The target is a DUF2958 family protein from Halanaerobium.

Target sequence: MKLLTKEIEKKLPAIEEAKNSENCIVQVKYFHPLSSWTWYVAGYTDDHFWGLVDGDFLETGLISLEELKSVKLLGLGVERDLHFEPKPMSEVRKEIQKTRR

Starting minibinder: SIEDLVRELLAAKQAGDNDRIGRTIDRLAASANSRAGATEVLRSMDETFTPEEDARLLGRVEADPDLMRRMSELARVIIRNPAGPHQ

A model of the two together, with the target as the first chain:
């Protein structure tokens, strides 16, 4: 599965634009089938995304596209959630916080 | 070594020995607690397992809740190191 398509790239603002937005829009959700790690992407510049990461902690940060491509285990890699509908990061955070704790 | 653990994982799968598979997954997770370790586990598994062997191990893991839990922990640790968020 291709993680970054031209269509996705066109939807994503530059990282600085996304970080400076009061309520940026999460456009894409990535996940790994063998884990609970989920990446909610709101910006893209060069070979990096920026967004909300639900992993060991729920936190924002830079996400390397090459590193996402590298986590292939038992033939399974990071996948894009094709049913995810874009929404504000604040809503994603609220949804995750209800289920995490 | 990580290469030795990956070969043991393959041997345990070939023997159908779920206890050995589980113990070896745990040891791999312990070895993957650094970026270098996680990278080496990923590379060694890719070099050692064929796609067919990947699929067979995955099938065995999915059929055994204890193995699935251990594999999910290995995946969690591996992903944290190379693909966790950067500041």
């Amino acid at each position: 599965m291709k993680l970054l398509t031209k269509e996705i790239e066109k939807k994503l603002p530059a990282i600085e634009e996304a970080k400076n937005s009061e309520n940026c829009i999460v456009q894409v959700k990535y996940f790994h089938p063998l884990s609970s790690w989920t990446w909610y992407v709101a910006g893209y510049t060069d070979d990096h995304f920026w967004g909300l990461v639900d992993g060991d902690f729920l936190e924002t940060g830079l996400i390397s596209l090459e590193e996402l491509k590298s986590v292939k285990l038992l033939g399974l890699g990071v996948e894009r959630d094709l049913h995810f509908e874009p929404k504000p990061m604040s809503e994603v955070r609220k949804e995750i916080q209800k289920t995490r704790r | 070594s990580i290469e030795d653990l990956v070969r043991e994982l393959l041997a345990a799968k070939q023997a159908g020995d779920n206890d050995r598979i589980g113990r070896t997954i745990d040891r791999l997770a312990a070895s993957a607690n650094s970026r270098a370790g996680a990278t080496e586990v990923l590379r060694s598994m890719d070099e050692t397992f064929t796609p067919e062997e990947d699929a067979r191990l995955l099938g065995r893991v999915e059929a055994d809740p204890d193995l699935m839990r251990r594999m999910s922990e290995l995946a969690r640790v591996i992903i944290r190191n190379p693909a966790g968020p950067h500041q």

All structures and binding changes here are predictions from a computational model, not experimental observations.

## Step 1: A75G

Binder Ala75, in helix 5, rests against target Leu34. With glycine there, the design comes out behind in the prediction. Gly75 only grazes the target, and binder Ser72 loses its hydrogen bond to the target's Leu34 backbone. Removing the methyl group probably costs both packing and helix stability.

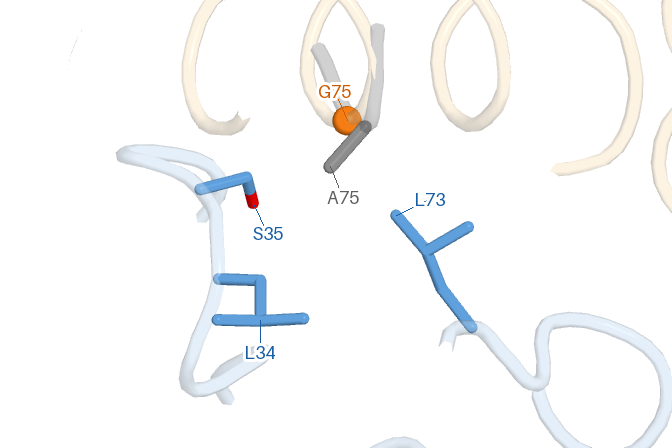
A75G near target Leu34, Ser35 and Leu73, with the old side chain gray, the new one orange and target residues blue. Here and below, any dashes link polar atoms that lie close in one sampled model; only those that persist from model to model count as bonds in the text.

## Step 2: M71P+A75I

Binder Met71 lies against target Leu34, Leu73 and Leu74, and Ala75 shares the Leu34 contact. The predicted effect is strongly negative, and the model finds no reliable binding arrangement. Proline could disrupt helix 5 and isoleucine could crowd the interface, but their effects cannot be separated.

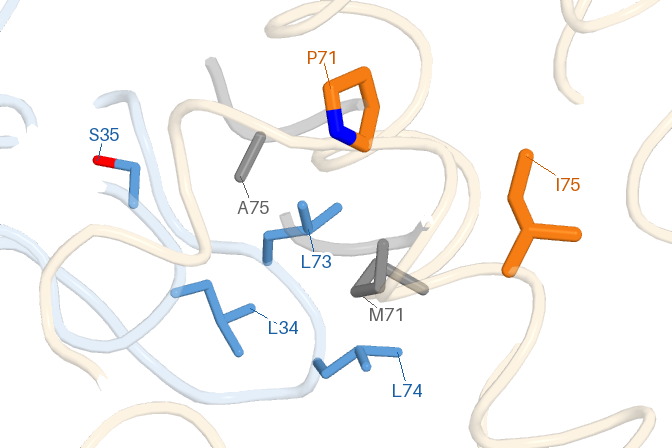
M71P+A75I overlaid on the earlier pose, with target Leu34, Ser35, Leu73 and Leu74.

## Step 3: K13H

Binder Lys13, in helix 1, has no lasting contact with the target. Predicted affinity is essentially unchanged. Histidine also stays out of the interface, which likely explains the indifference. The starting sequence remains the working design.

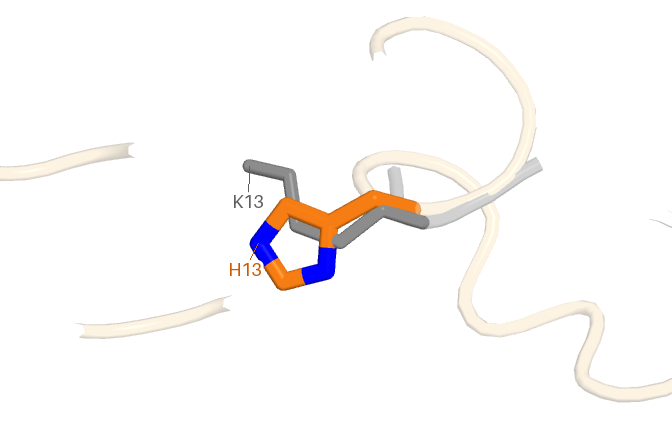
K13H, with no target residue near enough to draw.

## Step 4: L74I

The binder's own Leu74, in helix 5, just brushes target Leu73. The modelled interface deteriorates sharply. Ile74 makes no consistent target contact, and the binder shifts. Its Asp46 gains a salt bridge to target Lys72, while its Met45 leaves target Leu73 and the Ser72 hydrogen bond disappears. Isoleucine branches close to the backbone and may disturb how the binder's helices fit together.

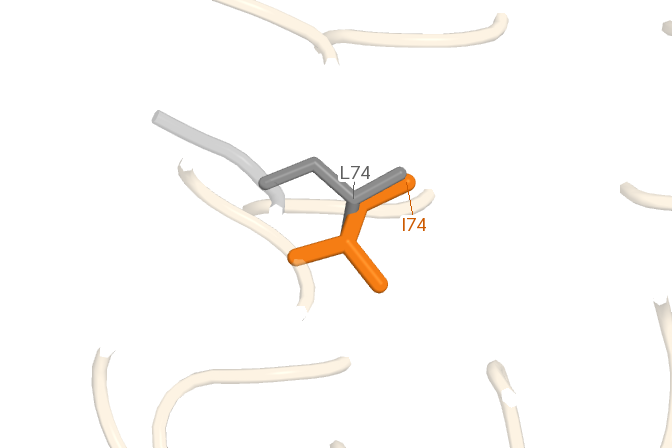
L74I, with the old binder overlaid on the new pose and no target residue near enough to draw.

## Step 5: P82A+A83P

In helix 5, binder Pro82 skims target Glu67, Ser70 and Val71. Ala83 sits against target Glu67 and Leu68 and makes a backbone hydrogen bond to Trp39. The prediction is about level, and the pair is not kept. Ala82 hardly reaches the target, while Pro83 adds contact with Val71 but lacks the hydrogen bond, as expected of a residue with no backbone NH. Gains and losses may cancel.

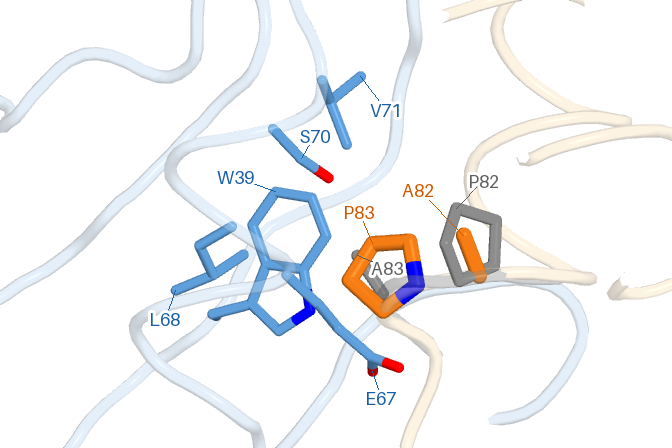
P82A+A83P with target Trp39, Glu67, Leu68, Ser70 and Val71.

## Step 6: L42E

Binder Leu42, in helix 3, packs against target Val71. This replacement is expected to reduce affinity. Glu42 hydrogen-bonds to the backbone of target Lys72, and binder Asp46 forms a salt bridge with that lysine, but the Val71 contact is gone. The polar gains apparently do not repay the cost of putting a charge beside a hydrophobic surface.

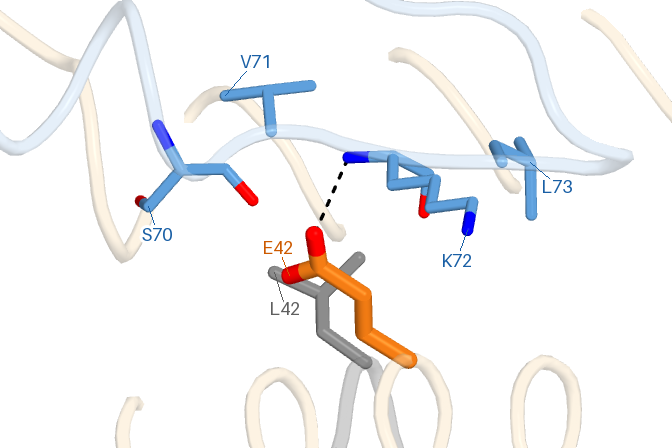
L42E with target Ser70, Val71, Lys72 and Leu73.

## Step 7: L42Y+S72W

Binder Leu42 covers target Val71, and Ser72, in helix 5, hydrogen-bonds to the target's Leu34 backbone. The variant comes out far behind in the prediction. Tyr42 touches target Val71 and Lys72, and Trp72 spreads over Leu34, Ser35 and Ser36. However, the serine's hydrogen bond is lost, as is binder Met45's contact with target Leu73. Either ring, or both, may be too bulky for a close fit.

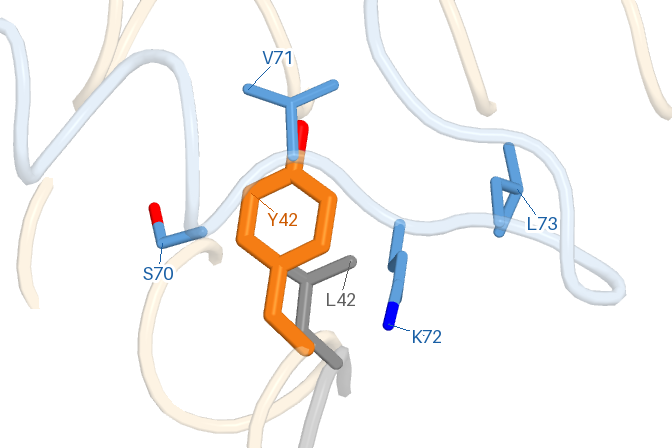
L42Y with target Ser70, Val71, Lys72 and Leu73.

## Step 8: M71D+R80H

Binder Met71 contacts three target leucines, while Arg80, further along helix 5, lies against target Trp37 and forms a salt bridge with Asp56. Predicted affinity is much lower, and no dependable pose emerges. Aspartate would place a charge among leucines, and a mostly neutral histidine is a poor partner for Asp56. Either could be responsible.

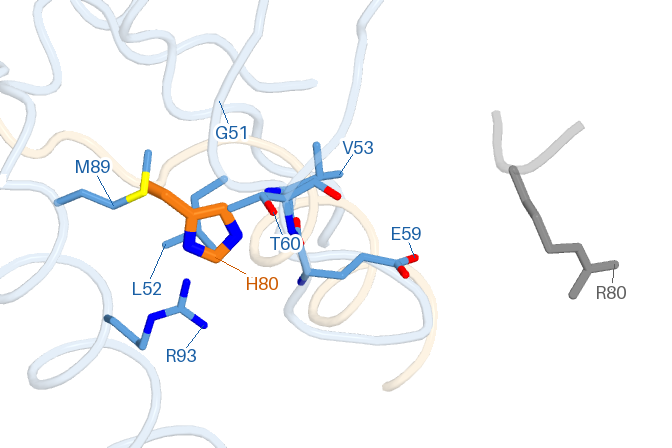
R80H overlaid on the earlier pose, with nearby target residues including Val53, Glu59 and Thr60.

## Step 9: D54Y

Binder Asp54, in helix 4, touches target Leu74. The predicted effect of tyrosine is strongly negative. Tyr54 keeps that contact and adds target Gly75, so the contacts do not explain the drop. The aspartate might matter to the binder's own structure.

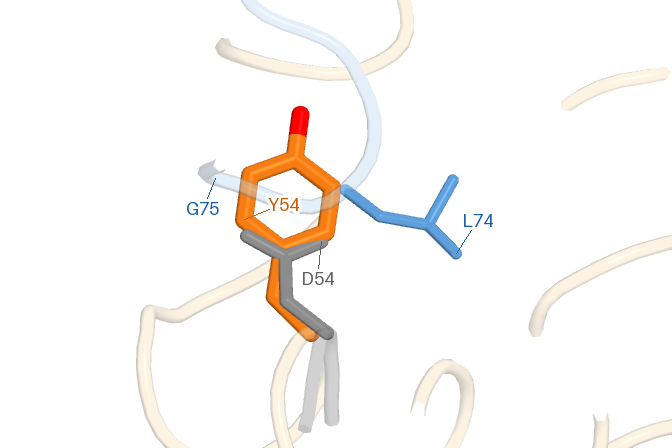
D54Y with target Leu74 and Gly75.

## Step 10: I79W+R80S

Binder Ile79, in helix 5, fits among target His32, Trp37, Trp39 and Val71, next to the salt bridge from binder Arg80 to target Asp56. The modelled interface deteriorates greatly. Trp79 retains those neighbors and adds target Ser35, while Ser80 still touches Trp37 but no longer pairs with Asp56. An overfilled pocket and the missing charge pair are both plausible causes.

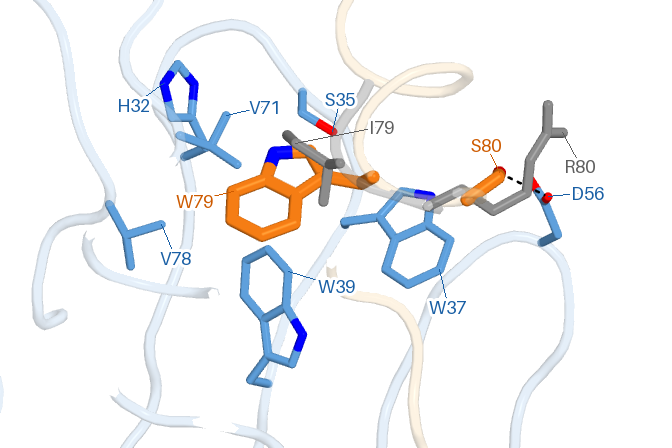
I79W+R80S with target residues including His32, Trp37, Trp39, Asp56 and Val71.

## Step 11: I78V+P85R

Binder Ile78, in helix 5, leans on target Leu73. Pro85, in the tail after that helix, contacts target Trp37, Val53, Glu59 and Gly61. Predicted affinity hardly moves, and the working design is still the starting sequence. Val78 only just reaches Leu73, and Arg85 trades the proline's packing for a backbone-to-backbone hydrogen bond with target Leu62. The tail may have more than one acceptable way to lie.

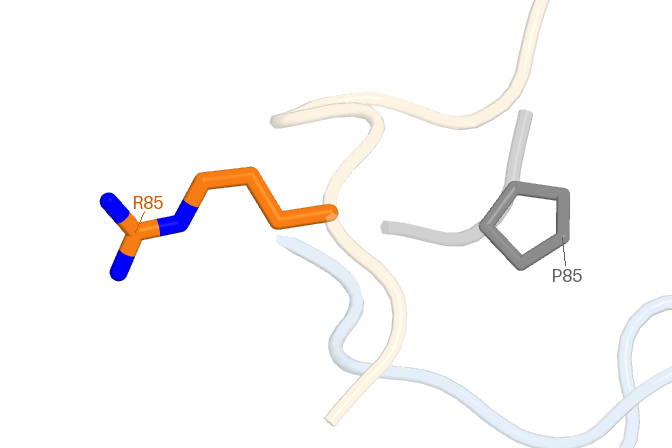
P85R, with the old binder overlaid on the new pose and no target residue near enough to draw.

## Step 12: D64N+I79V

Binder Asp64 sits in a loop with no stable target contact, while Ile79 occupies the pocket formed by target His32, Trp37, Trp39 and Val71. The pair comes out ahead in the prediction and becomes the working design.

Asn64 stays off the interface. Val79 keeps the pocket contacts and, along with binder Ala75 and Arg76, now touches target Ser35, although Arg76 loses its salt bridge to target Asp56. The smaller side chain may let helix 5 settle closer to Ser35. Removing the charge at 64 could also contribute, since neither replacement is tried alone.

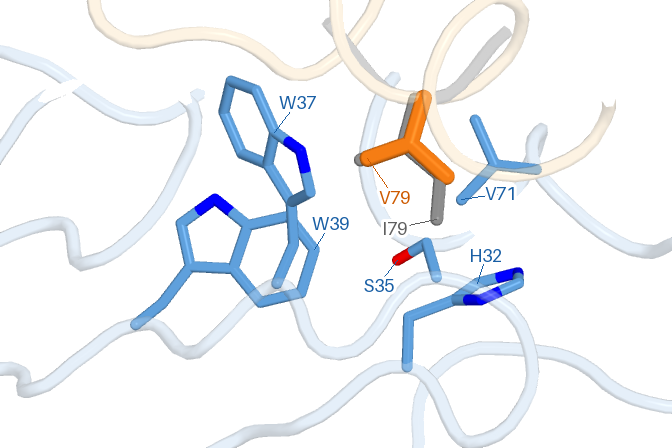
I79V with target His32, Ser35, Trp37, Trp39 and Val71.

## Step 13: P82I

Binder Pro82 makes only glancing contact with target Glu67, Ser70 and Val71. With isoleucine the modelled interface improves, and the replacement joins D64N+I79V in the working design. Ile82 packs against Glu67 and Val71, and binder Leu42 gains contact with target Leu73.

The longer hydrophobic side chain probably fills space that proline leaves open. Removing a helical proline may help too, although alanine here, paired with A83P in step 5, brings no predicted gain.

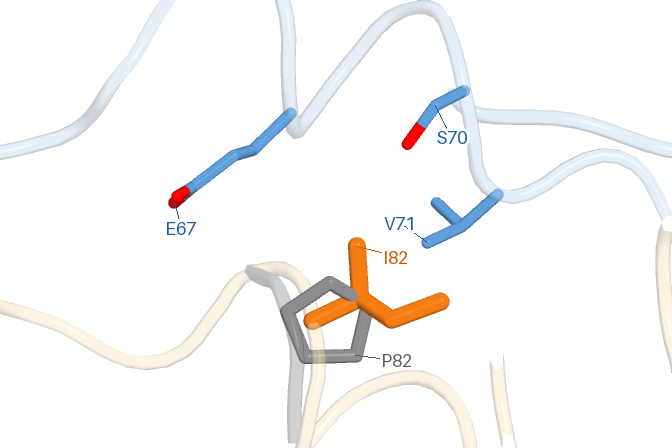
P82I with target Glu67, Ser70 and Val71.

## Step 14: L74E+R76Q

In the working design, binder Leu74 lightly touches target Leu73, and Arg76 rests on target Ser35. These replacements are expected to reduce affinity severely, and the model cannot place the binder with confidence. A structural role for binder Leu74 would fit both this result and step 4, but R76Q may share the blame.

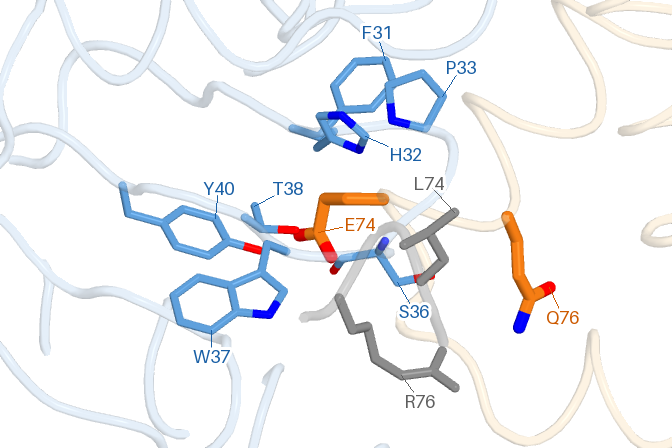
L74E+R76Q overlaid on the earlier pose, with target residues including His32, Ser36 and Trp37.

## Step 15: H86R

Binder His86, in the tail, makes a backbone-to-backbone hydrogen bond with target Leu62 and another hydrogen bond with Glu67. The predicted effect is neutral, so histidine stays. Arg86 preserves the backbone bond and forms a salt bridge with Glu67. Such a charge pair may add little if it is exposed to water.

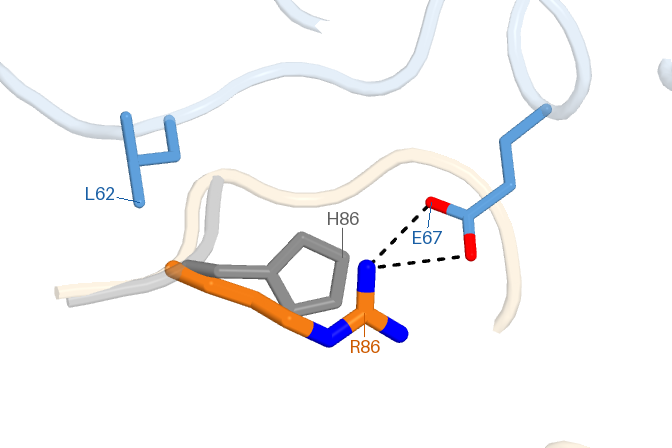
H86R with target Leu62 and Glu67.

## Step 16: H86D

The same binder histidine, bonded to target Leu62 and Glu67, now becomes aspartate. Predicted affinity stays about where it is, and the replacement is not adopted. Asp86 loses the Glu67 interaction but keeps the Leu62 backbone bond. With either charge tolerated, the backbone seems to matter more here than the side chain.

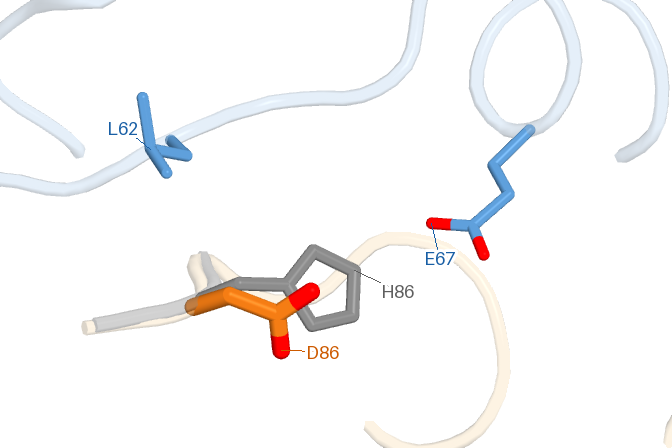
H86D with target Leu62 and Glu67.

## The final design and what the target wants

The best design carries D64N+I79V+P82I. It comes out far ahead of the start in the prediction, and its interface is modelled with confidence.

Final sequence: SIEDLVRELLAAKQAGDNDRIGRTIDRLAASANSRAGATEVLRSMDETFTPEEDARLLGRVEANPDLMRRMSELARVIVRNIAGPHQ

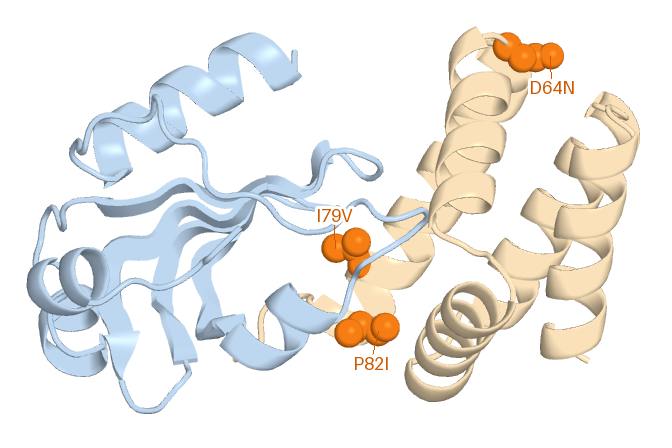
The final complex, with the target pale blue, the binder pale orange and the side chains that differ from the start as orange spheres.

The predictions favor closely fitted hydrophobic side chains along binder helix 5: alanine at 75 against target Leu34 and Ser35, a compact residue such as valine at 79 beside target His32, Trp37 and Trp39, and isoleucine at 82 against target Glu67 and Val71. The target's stretch from Val71 to Leu76 is covered by binder Leu42, Met45, Leu57, Leu58, Met71 and Ile78, and the results favor keeping that patch nonpolar, though not every position is tested.

Around this core, the favored design keeps binder Ser72 bonded to the target's Leu34 backbone, and salt bridges from binder Arg35 to target Glu67 and from binder Arg80 to target Asp56. The tail holds target Leu62 through its backbone, leaving latitude in the side chain at 86.

The predictions disfavor glycine at binder position 75, glutamate at 42, tyrosine at 54 and isoleucine at 74, even though Leu74 scarcely meets the target. Proline or aspartate at 71 and large aromatics at 42, 72 or 79 also look risky, on the weaker evidence of paired replacements. Extra contacts or salt bridges alone do not reliably raise predicted affinity.